Mutating a minibinder against ribosomal protein L11 methyltransferase

The starting design is an 80-residue minibinder that lays two helices against ribosomal protein L11 methyltransferase from Phyllobacteriaceae. All structures and binding outcomes here are computed predictions, not measurements.

Target sequence, possibly a single domain of the protein: MPSARAITERPPGCLSTLADILKSEQPRNALDLGTGSAVLAIAIARSARIPVLATDIDPVATEVARSNVRLNGVTGLVDTHTAPGFHHSVFAREKPFDLIVANILARPLMALAPAMAQHLTPGGSLVLSGILERQRRAVVAAYGGQGFRHVRTQAREGWVTIHMKR

Starting binder: MKIKLTKKQKKKNEKLLKKVSDALNALFKALGKNSSKDEIDKAASAAESAMGNYDKFLSEVMEELYEEKQKEKKKKKKKK

This is the structural model for those sequences.
């Protein structure tokens, strides 16, 4: 059951964690890496009224995302692009990000740790979701090796949301 | 890339995404008012449920779009 359904059950801790960060840290911009439909990017933009860059490797996903951004009236705040990882000129133009949210499979996520460090504002927050509990240590270690500090992990039903800071 | 949602899919997308937006607005409003942890957790749970429903819908849409691309390939083979 866990393998096929990893992404369809977004753990409640992702939103609780995000809500706490938005209230306490008041980030000035955000990156939604692996945005899918952009639903989270839209939510951040509407609630915090900050620019959000929303990217996904799948051009089908980004086309849906772009439509949703328009339907929710936030085209002035949410910018969508198709990009693998950080391989797009928009990242150089828009970095650093005060907040990065990523819902990506653990192995690619760990490979991205050096690039994450280069794109996050010093003192900013990184929220990693969609990670299996058994993968937690490896992910935290990979990011710790790049200078990230582990703030909290919230676990539910075998899934974890990991909050890291730099 | 050419991606077209059916009228039915478009309406369902708008309906479900509005539910997500409304739930997230309620959550962030509760945070702005310094509501109790209980109220914040309840709002967060509602938002997660709405997002889960949307994720399920999106998965169905992605499957249908993939099938539509396969049909277009078959039509191109016939035309040469």
């Amino acid at each position: 059951m866990p393998s096929a359904r990893a992404i369809t059950e977004r753990p409640p801790g992702c939103l609780s964690t995000l809500a706490d960060i938005l209230k306490s840290e008041q980030p000035r911009n955000a990156l939604d890496l692996g945005t899918g439909s952009a639903v989270l990017a839209i939510a951040i933009a509407r609630s915090a009224r900050i620019p959000v860059l929303a990217t996904d490797i799948d051009p089908v996903a980004t086309e849906v995302a772009r439509s949703n951004v328009r339907l929710n009236g936030v085209t002035g705040l949410v910018d969508t692009h198709t990009a693998p990882g950080f391989h797009h000129s928009v990242f150089a133009r828009e970095k650093p990000f005060d907040l990065i949210v990523a819902n990506i499979l653990a192995r690619p996520l760990m490979a991205l740790a050096p690039a994450m460090a280069q794109h996050l504002t010093p003192g900013g927050s990184l929220v990693l979701s969609g990670i299996l509990e058994r993968q937690r240590r490896a992910v935290v270690a990979a990011y710790g090796g790049q200078g990230f500090r582990h703030v909290r992990t919230q676990a539910r039903e075998g899934w974890v949301t990991i909050h890291m800071k730099r | 890339m050419k991606i077209k949602l059916t009228k039915k899919q478009k309406k369902k997308n708008e309906k479900l995404l509005k539910k997500v937006s409304d739930a997230l607005n309620a959550l962030f409003k509760a945070l702005g008012k310094n509501s109790s942890k209980d109220e914040i957790d309840k709002a967060a749970s509602a938002a997660e449920s709405a997002m889960g429903n949307y994720d399920k819908f999106l998965s169905e849409v992605m499957e249908e779009l993939y099938e539509e691309k396969q049909k277009e390939k078959k039509k191109k083979k016939k035309k040469k």

Target residues are labelled as such, and all others belong to the binder. Along helix 1, L17, V20, L24, L27, F28 and L31 cover a largely nonpolar surface that includes target L15, A19, L22, V39 and A43, while S21 hydrogen-bonds to target R46 and N72. On helix 2, E48 and M51 meet target L15, Y54 hydrogen-bonds to target N68, and L58 rests against target S37 and V64. M1, I3 and M62 gather around target V60.

Trial 1. When E48D goes into the binder, predicted affinity holds. On helix 2, both side chains lie against target P12 and L15, but the shorter aspartate hydrogen-bonds to the backbone of target G13 instead of L15. One backbone partner appears to serve as well as the other. The starting design remains the incumbent, the best design so far.

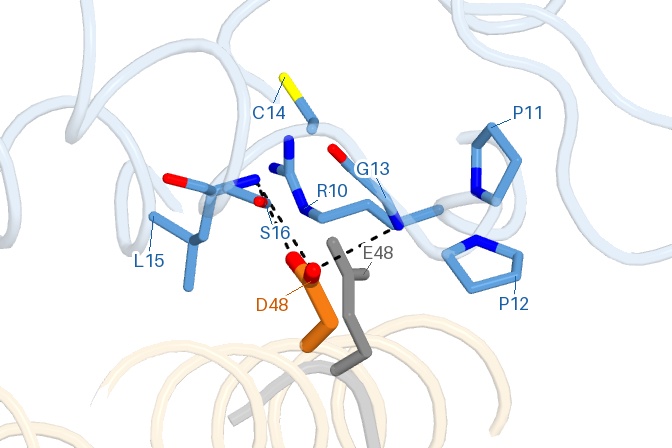
E48D, with the old side chain in gray, the new one in orange and target residues, including P12, G13 and L15, in blue. Each close-up shows one of several predicted models, with close polar atoms joined by dashes; only those that persist from model to model count as bonds in the text.

Trial 2. When Y54R is introduced into the incumbent, predicted binding declines sharply. The helix 2 tyrosine lies against target S37 and hydrogen-bonds to target N68. The arginine variant cannot be placed reliably, so its contacts are unknown. Plausibly, a flexible, charged chain is a poor substitute for a rigid ring tipped with a hydroxyl. Y54 stays.

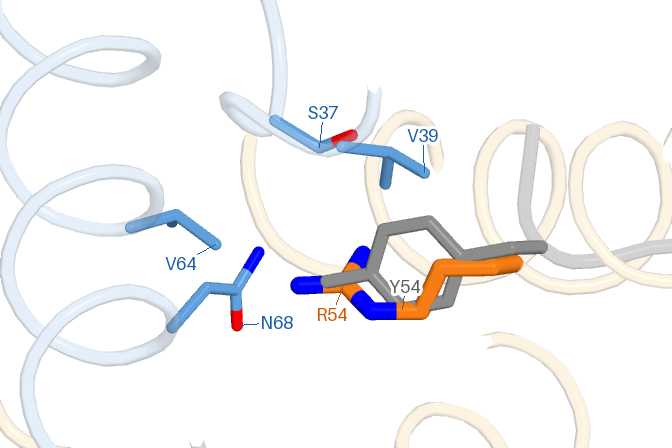
Y54R with target S37, V39, V64 and N68.

Trial 3. With I3V and S21L, modelled binding comes out stronger than for the incumbent. In the N-terminal loop, V3 keeps the isoleucine's contacts with target V60 and E63. On helix 1, L21 trades the serine's hydrogen bonds to target R46 and N72 for packing against target V39, I42 and A43, and F28 also reaches target A43. Covering this nonpolar patch is the likelier source of the gain, though the mutations are not separated. Both carry forward.

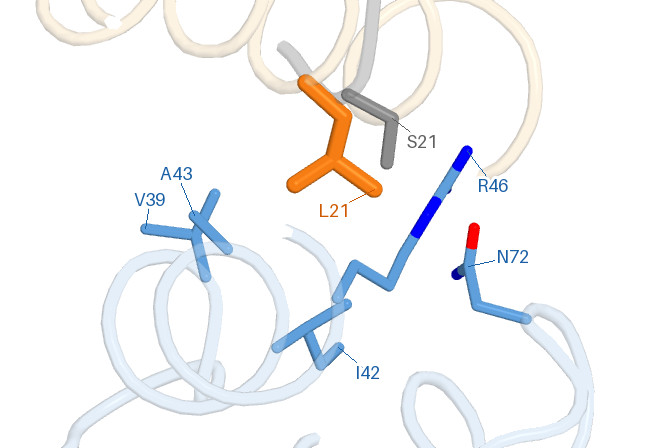
S21L with target V39, I42, A43, R46 and N72.

Trial 4. The mutation is L21V, and the prediction is weakened binding relative to the incumbent. Valine loses the leucine's hold on target V39, I42 and A43 and only grazes target R46 and N72. Elsewhere, L17 gains target N72 and M51 gains target V39, while E14 leaves target L71. Position 21 seems to need reach as well as hydrophobicity, and leucine stays.

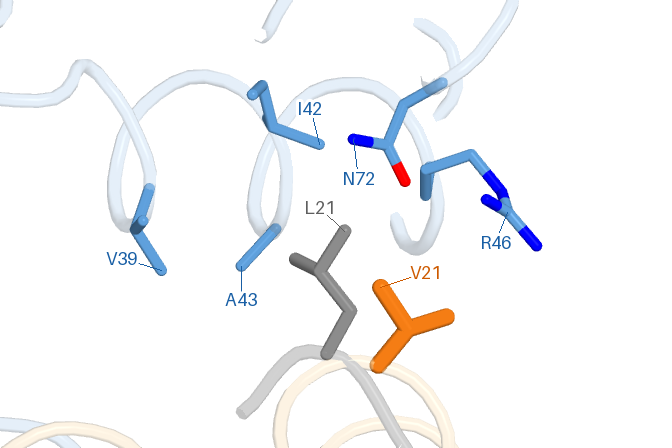
L21V beside target V39, I42, A43, R46 and N72.

Trial 5. Putting Y66H into the binder raises predicted affinity. The tyrosine, far along helix 2, has no stable contact with the target. Histidine hydrogen-bonds to target D58 and leans on target V60, which neighbouring L65 now touches too. The smaller ring probably places a donor where the carboxylate can use it, extending the interface. Y66H joins the incumbent.

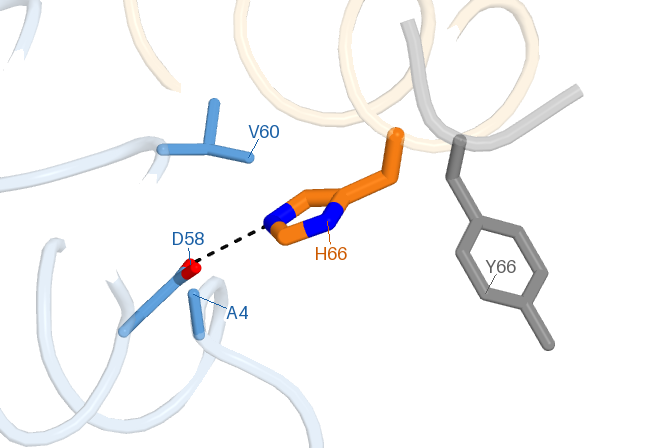
Y66H with target A4, D58 and V60.

Trial 6. When A47W is introduced, computed binding holds steady. The helix 2 alanine hardly reaches target L15, whereas tryptophan sits against it. F28, L31 and G32 gain contacts with target L15, S16 and K23 respectively, but L17 and V20 come off target V39, and M1 off target V60. The gains and losses may simply cancel. The mutation is not kept.

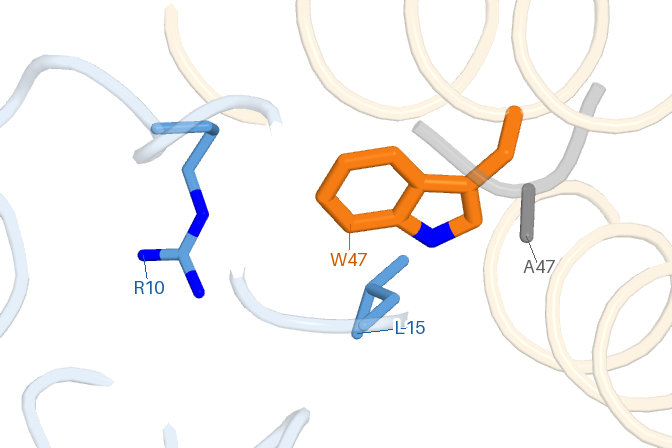
A47W with target R10 and L15.

Trial 7. With V3S, predicted binding is about equal to the incumbent's. Valine touches target E63, while serine finds no lasting partner, and M1 slips off target V60. These loop contacts appear to contribute little. The incumbent keeps V3.

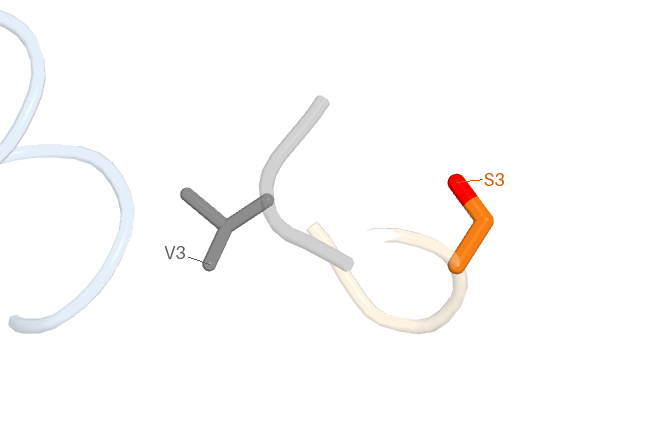
V3S, with the old binder laid onto the new pose and no target residue near enough to draw.

Trial 8. For L24Q, the prediction is weaker binding. The helix 1 leucine spans target L15 and A43, and glutamine keeps only the first. L17 and V20 also lose target V39, and L21 loses target A43, although L21 picks up target N72 and E48 picks up target R156. A polar amide in the middle of this nonpolar face likely unsettles the packing around it. The mutation is dropped.

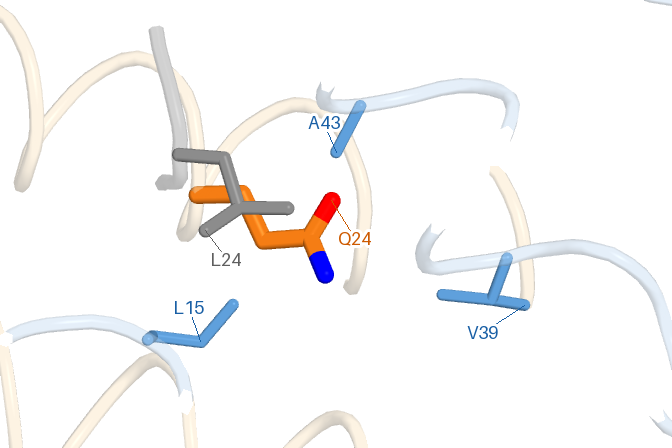
L24Q with target L15, V39 and A43.

Trial 9. When M1I goes into the binder, expected affinity holds. Methionine touches target P59 and V60, and the shorter, branched isoleucine touches only target P59. As in trial 7, the N-terminal loop sheds a contact at no evident cost. The incumbent is unchanged.

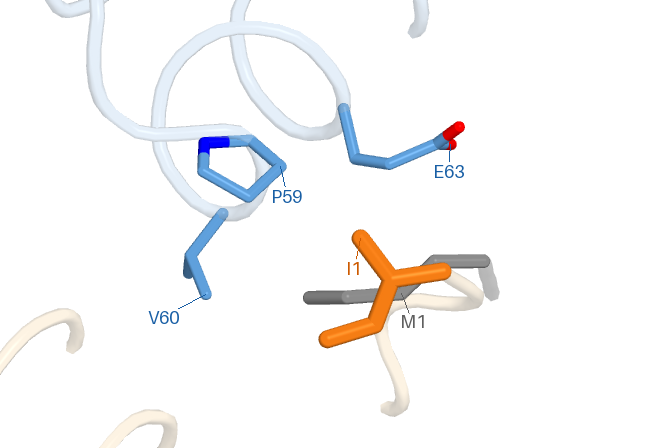
M1I with target P59, V60 and E63.

Trial 10. When L24P and K69R are introduced together, predicted binding declines. Proline only skims target L15, A43 and S47, where leucine packed against the first two. On helix 2, position 69 stays at the fringe near target V60 with either side chain. E48 loses a salt bridge to target R156, and new contacts from L21, L27 and M51 do not compensate. Proline is the likelier cause, since it removes packing and tends to disrupt helices, but it is not tested alone. Neither mutation is kept.

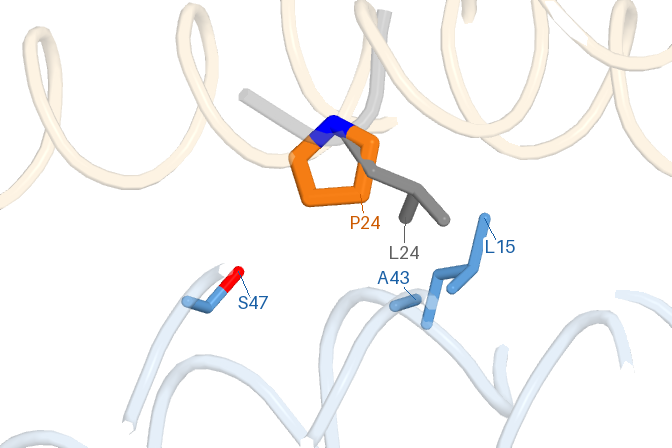
L24P with target L15, A43 and S47.

Trial 11. With A44K, modelled binding comes out level with the incumbent. The helix 2 alanine fits against target S16, which lysine merely brushes. D55 loses a hydrogen bond to the backbone of target R10, and M1 loses target V60. These contacts seem dispensable, but the lysine brings no advantage and A44 stays.

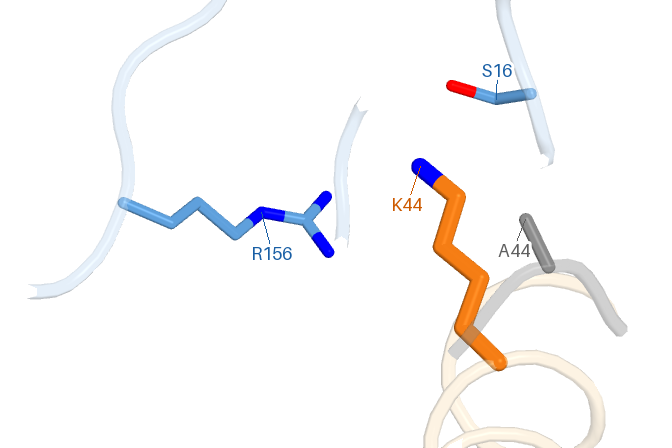
A44K with target S16 and R156.

Trial 12. The mutation is L24I, and the prediction is improved binding. Isoleucine meets target L15 and A43 just as leucine does, so the contacts do not explain the gain. Branching nearer the backbone may fit the same nonpolar volume more snugly here. I24 carries forward.

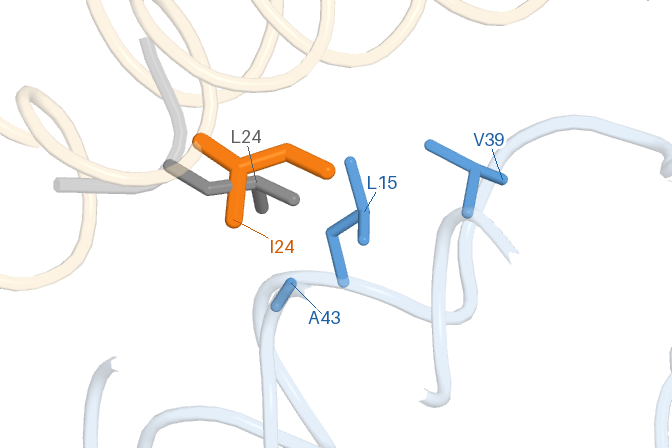
L24I with target L15, V39 and A43.

Trial 13. Putting L5F and Y54S into the binder makes predicted affinity fall steeply. Loop position 5 is marginal either way, near target V64 before and target S67 after. Serine at 54 gives up both the packing on target S37 and the hydrogen bond to target N68, and scarcely reaches target V39. L31 and N34 lose their hydrogen bonds to target K23, while L17 and L21 gain target N72 and R46 respectively. Trial 2 points to the missing tyrosine as the main cause, though L5F may contribute. Both are discarded.

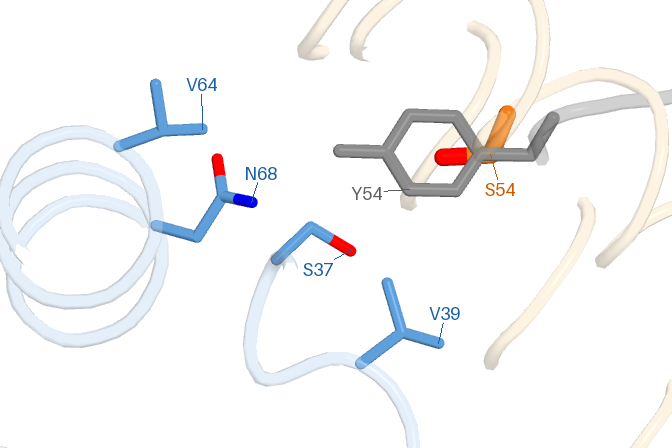
Y54S with target S37, V39, V64 and N68.

Trial 14. When K56A and S59A enter the incumbent, computed binding holds steady. On helix 2, K56 only grazes target E9, and S59 target T8 and E9. Neither alanine keeps a consistent contact, while L58 gains one with target V64. Both polar side chains appear to lie outside the working interface. The pair is not adopted.

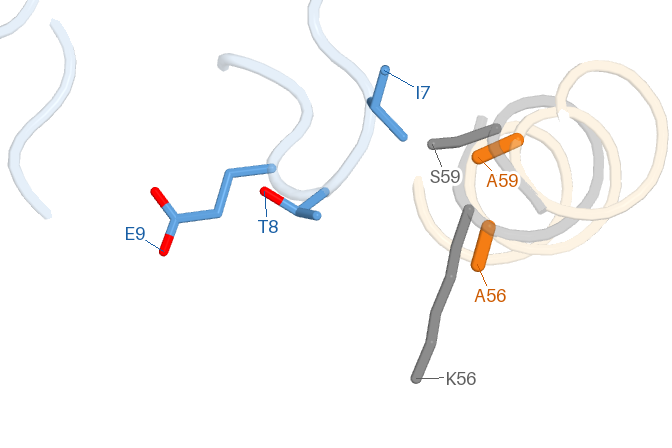
K56A and S59A with target I7, T8 and E9.

Trial 15. With L27V, L31K and M51D, predicted binding comes out stronger than for the incumbent. V27 preserves the leucine's contact with target L15. Near the end of helix 1, K31 retains the packing on target A19 and the backbone hydrogen bond to target K23, and adds packing against target D20 and K23 and a salt bridge to that aspartate. Lysine suits such a boundary, having a nonpolar stem and a charged tip. D51 gives up the methionine's contacts with target R10 and L15 and just skirts target V39, while F28 gains target A43. The salt bridge is a plausible source of the improvement, but it is not isolated. All three carry forward.

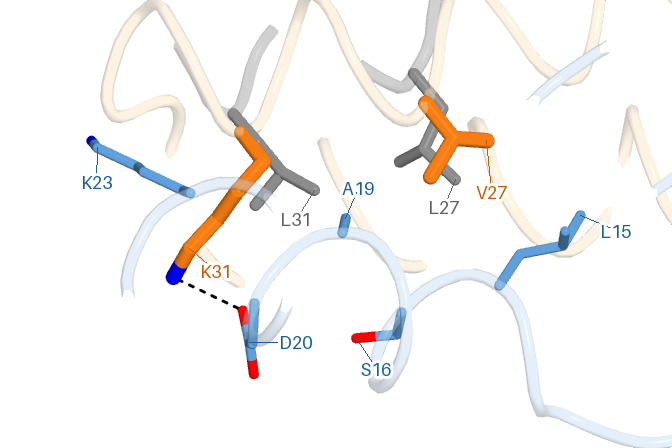
L31K and L27V with target L15, S16, A19, D20 and K23.

Trial 16. For G32Q, I40T and E48W, the prediction is essentially unchanged binding. Position 32 stays in glancing contact with target K23, and T40 loses the isoleucine's faint touch on target S16. E48 packs against target P12 and R156, hydrogen-bonds to the backbone of target G13 and forms a salt bridge with target R156. Tryptophan swaps all of this for packing on target R10. Either that polar network is worth little or the new residues offset its loss. None of the three is kept.

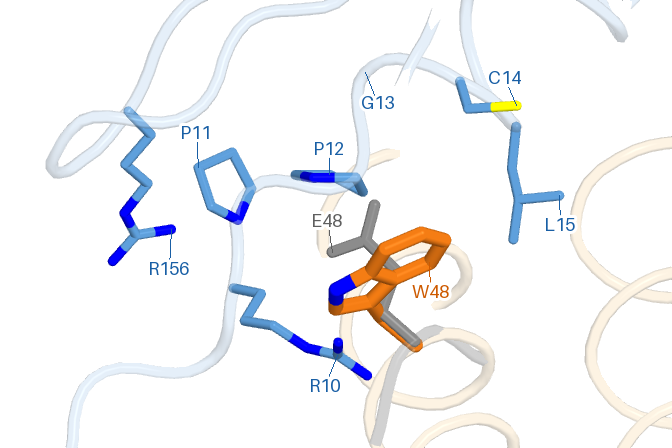
E48W with target R10, P12, G13, L15 and R156.

Trial 17. When L17D and A47M go into the binder, predicted affinity falls a long way. On helix 1, D17 still touches target N68 and adds a hydrogen bond to target N72. M47 reaches target P11 and L15, where alanine made almost no contact, and F28 gains target L15. However, K31 loses its packing on target D20 and its backbone hydrogen bond to target K23, and M1 leaves target V60. Since position 47 tolerates tryptophan in trial 6, suspicion falls on the aspartate, whose partial burial may cost more than a hydrogen bond repays. Both mutations are dropped.

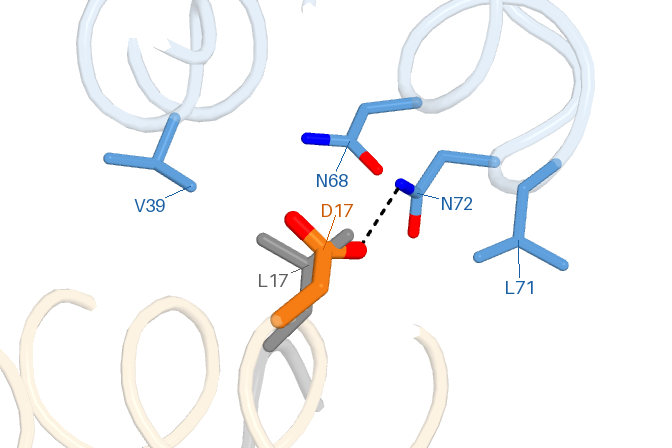
L17D with target V39, N68, L71 and N72.

Trial 18. When D51M is introduced into the incumbent, modelled binding holds steady. The aspartate is barely within reach of target V39, and the restored methionine again lies against target R10 and L15, to no clear benefit. This reversal suggests that the gain in trial 15 comes from L27V, L31K or both. D51 stays.

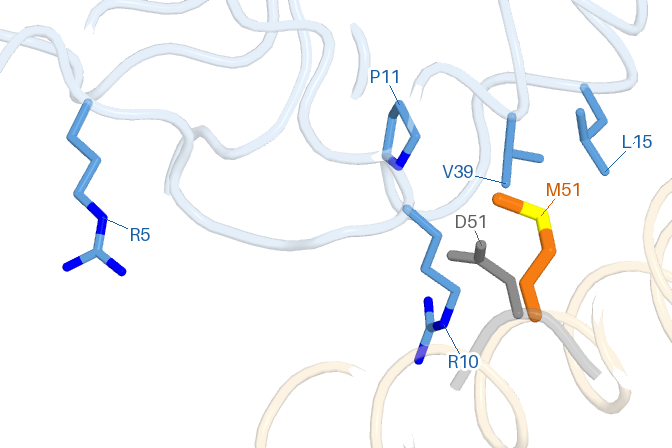
D51M with target R10, L15 and V39.

The best design overall is the incumbent from trial 15, which is predicted to bind far more strongly than the start and has a confidently modelled interface. It carries I3V, S21L, L24I, L27V, L31K, M51D and Y66H.

Final binder: MKVKLTKKQKKKNEKLLKKVLDAINAVFKAKGKNSSKDEIDKAASAAESADGNYDKFLSEVMEELHEEKQKEKKKKKKKK

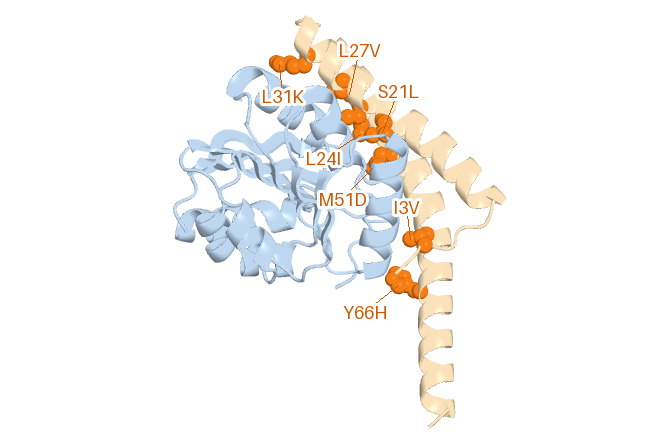
The final complex, with the target in pale blue, the binder in pale orange and side chains that differ from the start as orange spheres.

Against this target, the predictions favor a continuous nonpolar face on helix 1, covering target L15, A19, V39, I42 and A43. Shape matters within it: leucine outperforms valine at 21, and isoleucine outperforms leucine at 24. L17, V20, V27 and F28 complete the face, although positions 20 and 28 are never varied. On helix 2, they favor tyrosine at 54, with its ring against target S37 and V39 and a hydrogen bond to target N68. At the ends of the interface they favor matched polar groups: histidine at 66 for target D58 and, less certainly, lysine at 31 for target D20.

The predictions disfavor replacing Y54 with arginine, shortening L21 or putting glutamine at 24. On the evidence of paired mutations, they also disfavor serine at 54, proline at 24 and aspartate at 17. Changes at 1, 3, 44, 48, 51, 56 and 59, like tryptophan at 47, make little computed difference even when contacts come and go, so the predictions put the fit of the nonpolar face and Y54 ahead of extra contacts at those positions.